Designing a helical minibinder against a cyanovirin-N domain protein

The site on this target, a cyanovirin-N domain-containing protein from Agaricomycetes, mixes greasy side chains with polar and charged ones across a surface made mostly of strands. A binder must cover the nonpolar part while finding partners for the polar groups it takes away from water. All structures and binding effects described here are computed, and none is measured.

Target sequence: MYTTQILSALFIIIPLFTTPGVHASGDFSATCSGYFVRDNHFLQANCGDGVGGFRDSTLDLNNCIGRSGNNLVCARNGGYAGSCSGCGIRTGAFMTCGCSGVALIADLDDCVANLGGNLACAV

Starting binder: DDEENQREKLYKLAKYLAKKASENGDEELAEMVTEVLQAIYDNPDYKNYSDLLEILIKIEEALEEDSQ

Co-folded model of the target and the binder:
């Protein structure tokens, strides 16, 4: 029973292109590619510079992410890797870590932006 | 800053994996992800999101192996 839901999908599409979902807190993955985490806390990516060029950039995610209880949060100089390990990128821009025996997930698009080809913390 | 934040991120990851599995034509893995999504919805008091995340991680690894 899905006859009326086609119309609902059109309404959802229209509101989503206005900006709220695109601008979130950083959305680096919209303009960066080949990104990965190395050494538990360094995000490395090839990022568009906004004028047709690309740059390789590296960002220490300890500057952008912290652990608050059983959650990974965007936090300036949060230092999550002090209590988390085994961190790596999953499908999309998600990062998963093992933190004191608990598997936690962060959405890096909440915490990281591409500023003219350079990765930066979005706070 | 609470279990809702982890639940929301887990939900987003699961939706992404379901889309990827469907695009690959992997109906079995798409169904497994759907079962995780249903478990999240049917159990609002469920607090062991780490176990569900580990399941999603295994599904994602299977999808990457199939796409090679």

The binder has 68 residues and faces the target with helices 1 and 3. Each candidate is made from the best design so far, called the template, and compared with it.

Candidate 1. The substitution is K to F at position 9, in helix 1, where the lysine hydrogen-bonds to the backbone of target L72 and rests on I105. In silico, this should lower affinity, and the template stays. The candidate cannot be placed reliably, so its contacts are unknown. A rigid ring may fit poorly where a flexible chain lay.

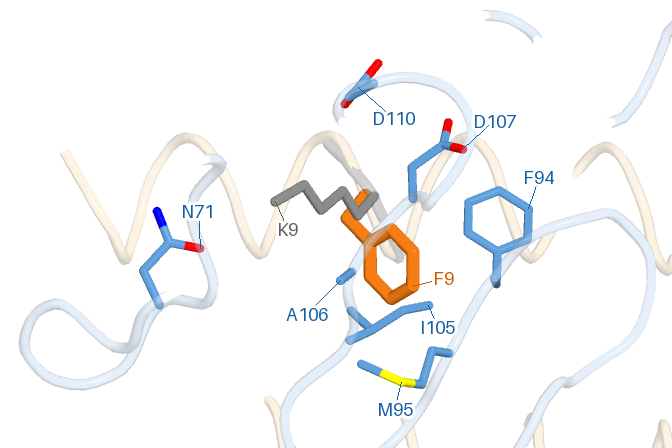
K to F at position 9 near target N71, I105 and D107, overlaid on the earlier pose, with the old side chain gray, the new one orange and target residues blue. Dashes in these pictures mark polar contacts in a single prediction; some don't hold up in repeat predictions, and the text doesn't count them.

Candidate 2. E to G at position 64 replaces a helix 3 residue with no lasting target contact. Following this substitution, the binder is predicted to bind about as strongly as before, and the template is kept. The glycine makes no steady contact either, so the position probably lies outside the interface.

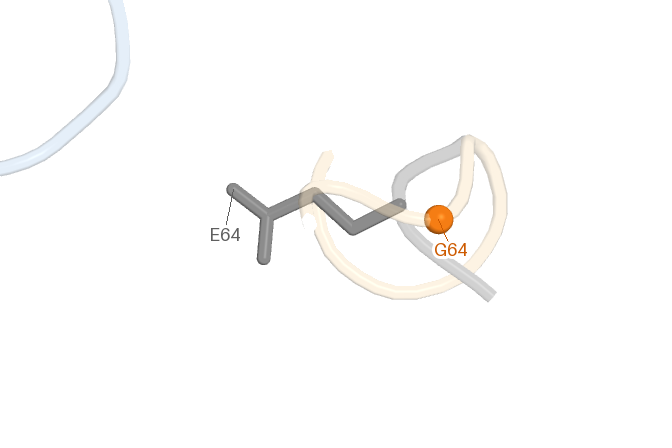
E to G at position 64, with no target residue close enough to be drawn.

Candidate 3. Helix 3 is altered by L to I at position 53 and I to T at position 57. The leucine sits against target T96, A103, L104 and I105, and the isoleucine against R90 and T96. The modelled grip is loosened, and neither substitution is kept. No trustworthy pose emerges. Earlier branching at 53 or lost nonpolar surface at 57 could be responsible.

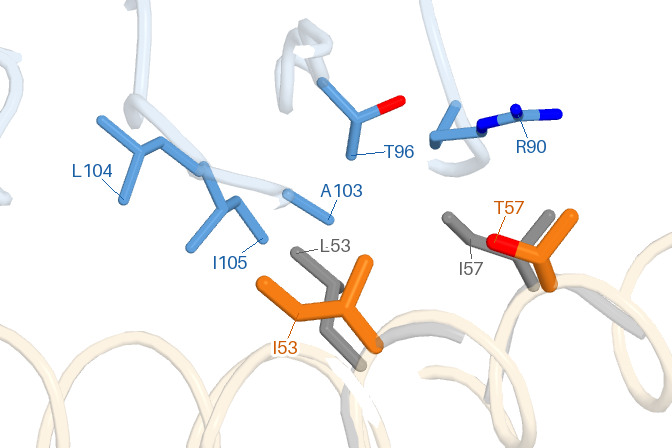
L to I at position 53 and I to T at position 57, overlaid on the earlier pose near target R90, T96 and A103 to I105.

Candidate 4. E to D at position 61 shortens a helix 3 acid that forms a salt bridge with target R90. In silico, this should raise affinity, and the candidate becomes the template. The bridge persists, and binder E60 now also lies against R90. The shorter acid may hold the arginine in a better position, at less cost in flexibility.

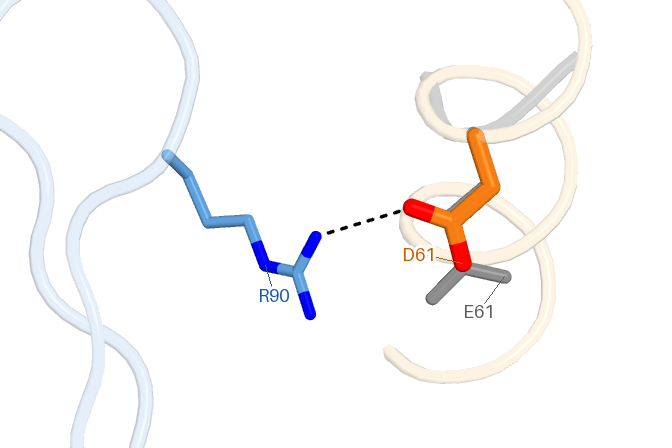
E to D at position 61, beside target R90.

Candidate 5. Helix 1 takes Q to Y at position 6 and L to F at position 13. The glutamine touches target L104 and hydrogen-bonds to N71 and the I105 backbone, while the leucine contacts F94 and I105. Following these substitutions, the binder is expected to bind more strongly, and both enter the template. Binder Y6 lies against target N71, L104 and I105 and hydrogen-bonds to the A103 backbone. Binder F13 keeps the leucine's partners and adds R90, while binder D2 and K9 gain hydrogen bonds. The rings plausibly cover more surface, but their contributions cannot be separated.

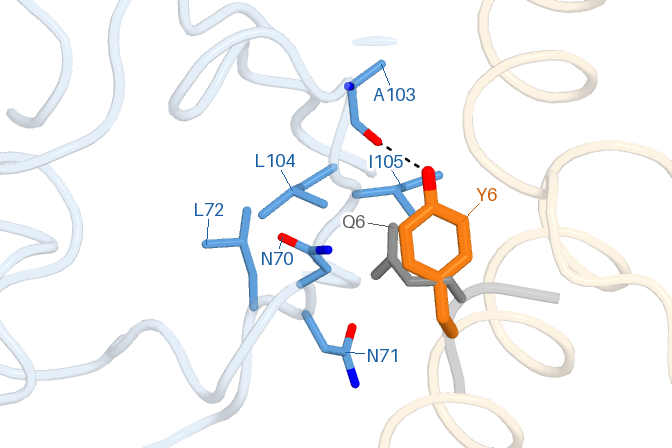
Q to Y at position 6, among target N71, A103, L104 and I105.

Candidate 6. The binder is altered by L to R at position 17, where the helix 1 leucine only grazes target T91. Its predicted grip is greatly loosened, and the template stands. The arginine does reach T91, so the contacts do not explain the loss. Its charge may be unwelcome near target R90, or the leucine may support the binder's own fold.

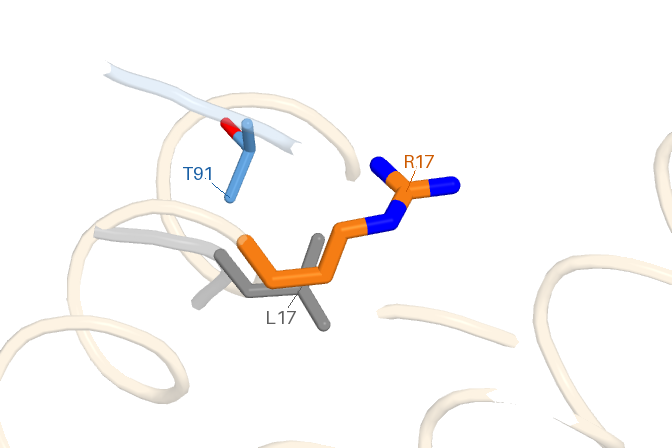
L to R at position 17, beside target T91.

Candidate 7. This combines L to Y at position 53 with E to D at position 60. The leucine contacts target T96 and A103 to I105, and the glutamate forms a salt bridge with R90 and hydrogen bonds with T91. In silico, the pair should lower affinity sharply, and it is dropped. The tyrosine loses L104 and I105. The aspartate keeps the bridge but not the hydrogen bonds, and helix 1 loses contacts with target N71. Excess bulk at 53 and short reach at 60 may both contribute.

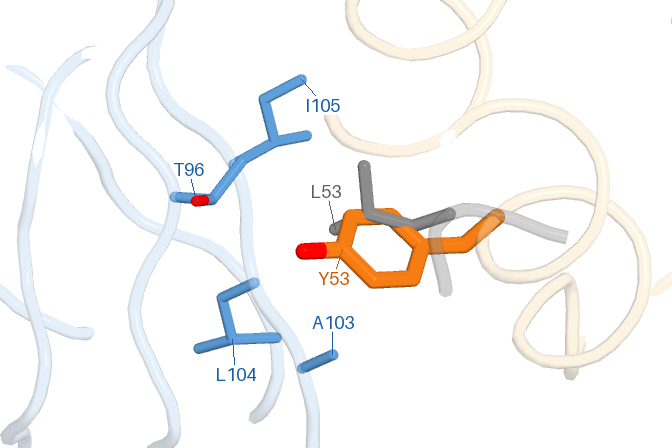
L to Y at position 53, near target T96, A103, L104 and I105.

Candidate 8. Y to A at position 16 removes a helix 1 ring that rests on target T91 and G92. Following this substitution, the binder is predicted to bind more strongly, and the candidate becomes the template. The alanine hardly reaches T91, but binder K20 now settles against it. The ring may have been crowding this edge of the site.

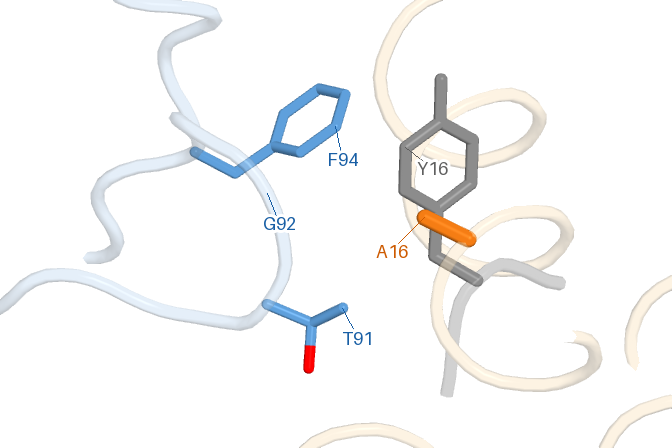
Y to A at position 16, near target T91, G92 and F94.

Candidate 9. The binder is altered by Y to K at position 6, where the tyrosine contacts target N71 and A103 to I105. Its computed grip stays much as it was, so the tyrosine is retained. The lysine touches only N71. The ring thus seems dispensable, which hints, without proving it, that binder F13 mattered more in candidate 5.

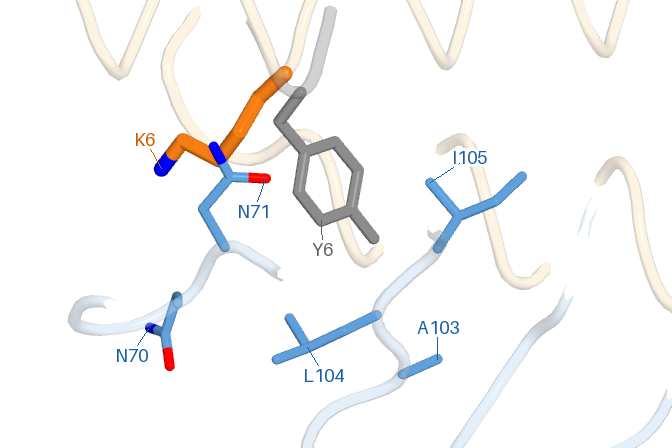
Y to K at position 6, near target N71, A103, L104 and I105.

Candidate 10. L to F at position 53 replaces the leucine seated on target T96 and A103 to I105. In silico, this should lower affinity greatly, and the template is unchanged. The ring touches the same residues, but binder E54 loses target A103 and binder I57 loses T96. The extra bulk probably props helix 3 away from the surface.

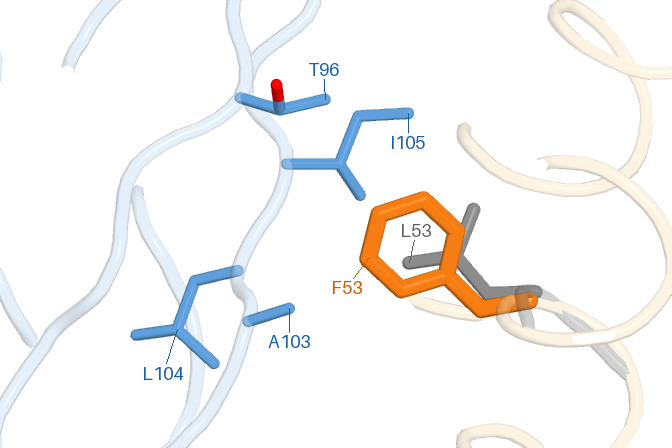
L to F at position 53, against target T96, A103, L104 and I105.

Candidate 11. Helix 1 takes N to Y at position 5 and K to L at position 9. Both original residues hydrogen-bond to target N71, and the lysine also bonds to the L72 and I105 backbone and lies along I105 to D107. Following these substitutions, predicted binding is about as strong as before, and neither is adopted. The tyrosine rests on N71, and the leucine on I105 and A106. Nonpolar contact may offset the lost hydrogen bonds. In this pairing, at least, position 9 needs no charge.

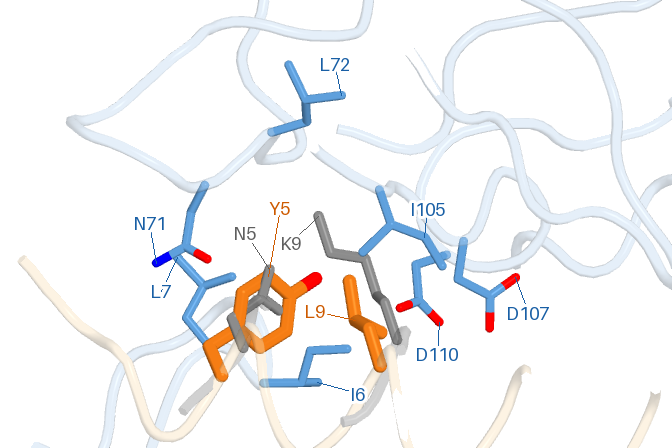
K to L at position 9 and N to Y at position 5, near target N71, L72, I105 and D107.

Candidate 12. The binder is altered by L to V at position 10, a helix 1 residue without steady target contact. Its modelled grip is loosened, and the leucine stays. The valine just brushes target I105, while binder L53 loses T96. The effect is probably indirect, since valine is smaller, suits helices less well and may shift how they pack together.

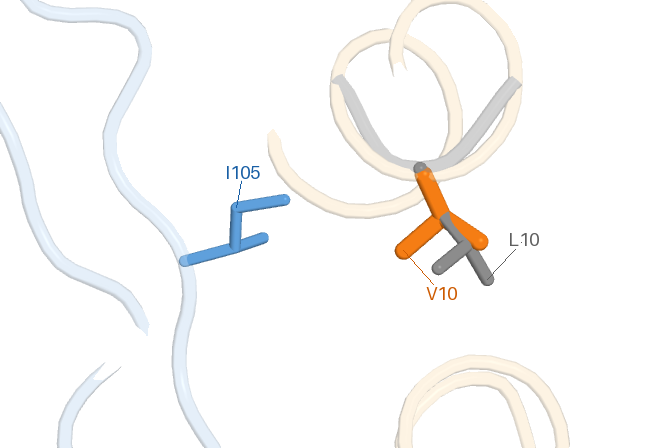
L to V at position 10, near target I105.

Candidate 13. This pairs K to R at position 12, where the helix 1 lysine lies on target F94, with L to F at position 53, over T96 and A103 to I105. In silico, the pair should lower affinity steeply, and it is set aside. The arginine keeps F94 and forms salt bridges with target D107 and D110, while the phenylalanine keeps the leucine's partners. The ring alone gives a large predicted loss in candidate 10, so it is the likely cause, and the bridges do not rescue it.

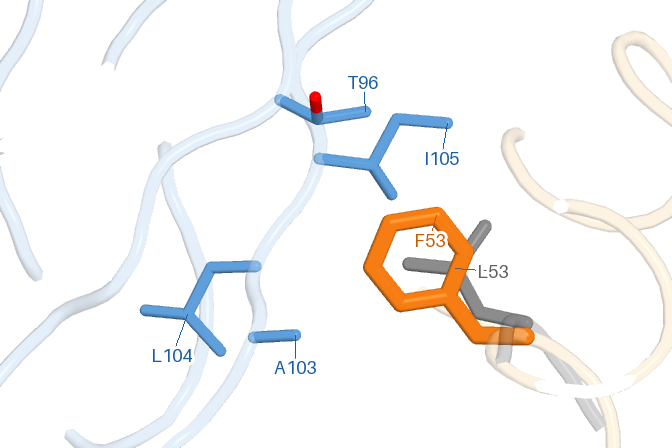
L to F at position 53, beside target T96 and A103 to I105.

Candidate 14. K to Q at position 20 changes a helix 1 lysine that leans on target T91. Following this substitution, the binder is expected to bind more weakly, and the template holds. The glutamine hydrogen-bonds to T91 instead. An exposed bond competes with water and may be worth less than the lysine's packing or charge.

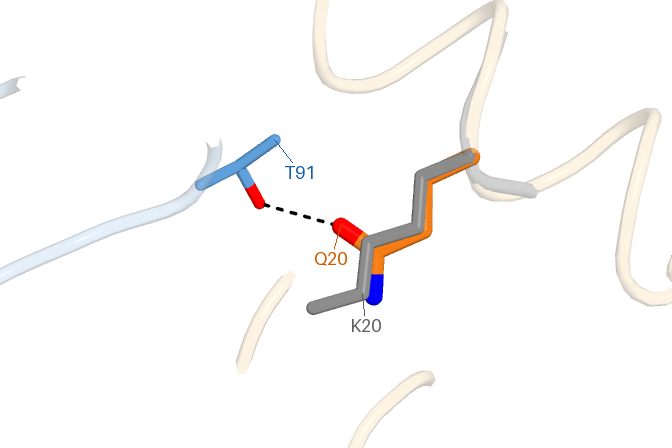
K to Q at position 20, beside target T91.

Candidate 15. The binder is altered by E to S at position 60, whose glutamate pairs with target R90 and hydrogen-bonds to the side chain and backbone of T91. Its predicted grip is loosened, and the glutamate is kept. The serine scarcely reaches either residue, apparently lacking both the length and the charge to engage them.

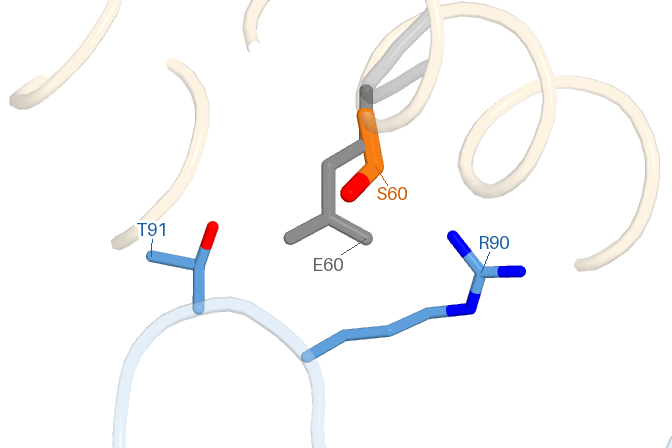
E to S at position 60, near target R90 and T91.

Candidate 16. A to V at position 16 enlarges a side chain that only skims target T91. In silico, this should not appreciably alter affinity, and the template remains. The valine rests on T91, suggesting room for a small branched group but little reward for it.

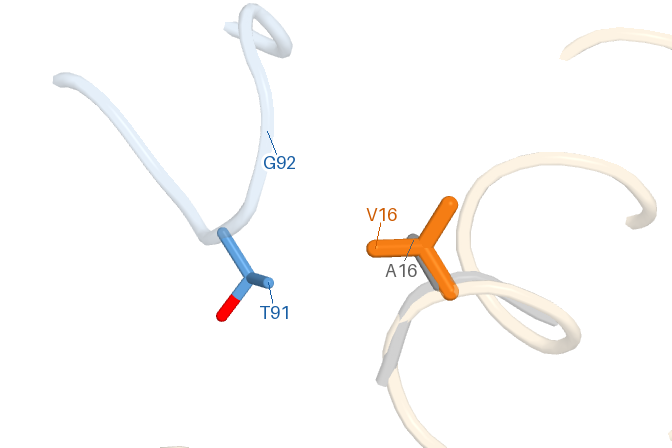
A to V at position 16, near target T91 and G92.

The best design overall is candidate 8, predicted to bind far better than the start, with a confidently modelled interface. It carries Q to Y at position 6, L to F at position 13, Y to A at position 16 and E to D at position 61.

Final binder: DDEENYREKLYKFAKALAKKASENGDEELAEMVTEVLQAIYDNPDYKNYSDLLEILIKIEDALEEDSQ

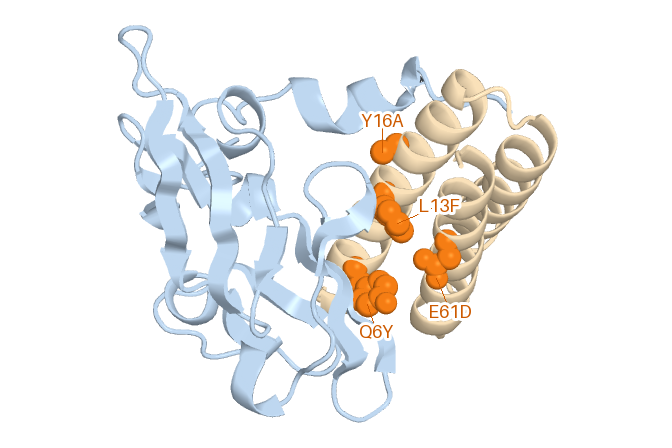
The final complex, with the target pale blue, the binder pale orange and side chains that differ from the start as orange spheres.

The predictions favor a closely fitted nonpolar center. Binder L53 covers target T96 and A103 to I105, with I57 beside it and F13 over F94 and I105. Around target R90 and T91, they favor a long acid at binder position 60, a short acid at 61, lysine at 20 and a small residue at 16. Binder positions 5, 6 and 9, near target N71, are more tolerant, and leucine is preferred at 10 and 17 despite little direct contact. The predictions argue against rings at 53, phenylalanine at 9, arginine at 17 and shortening the side chain at 60. They also suggest that an added hydrogen bond or salt bridge does not make up for a poorer fit.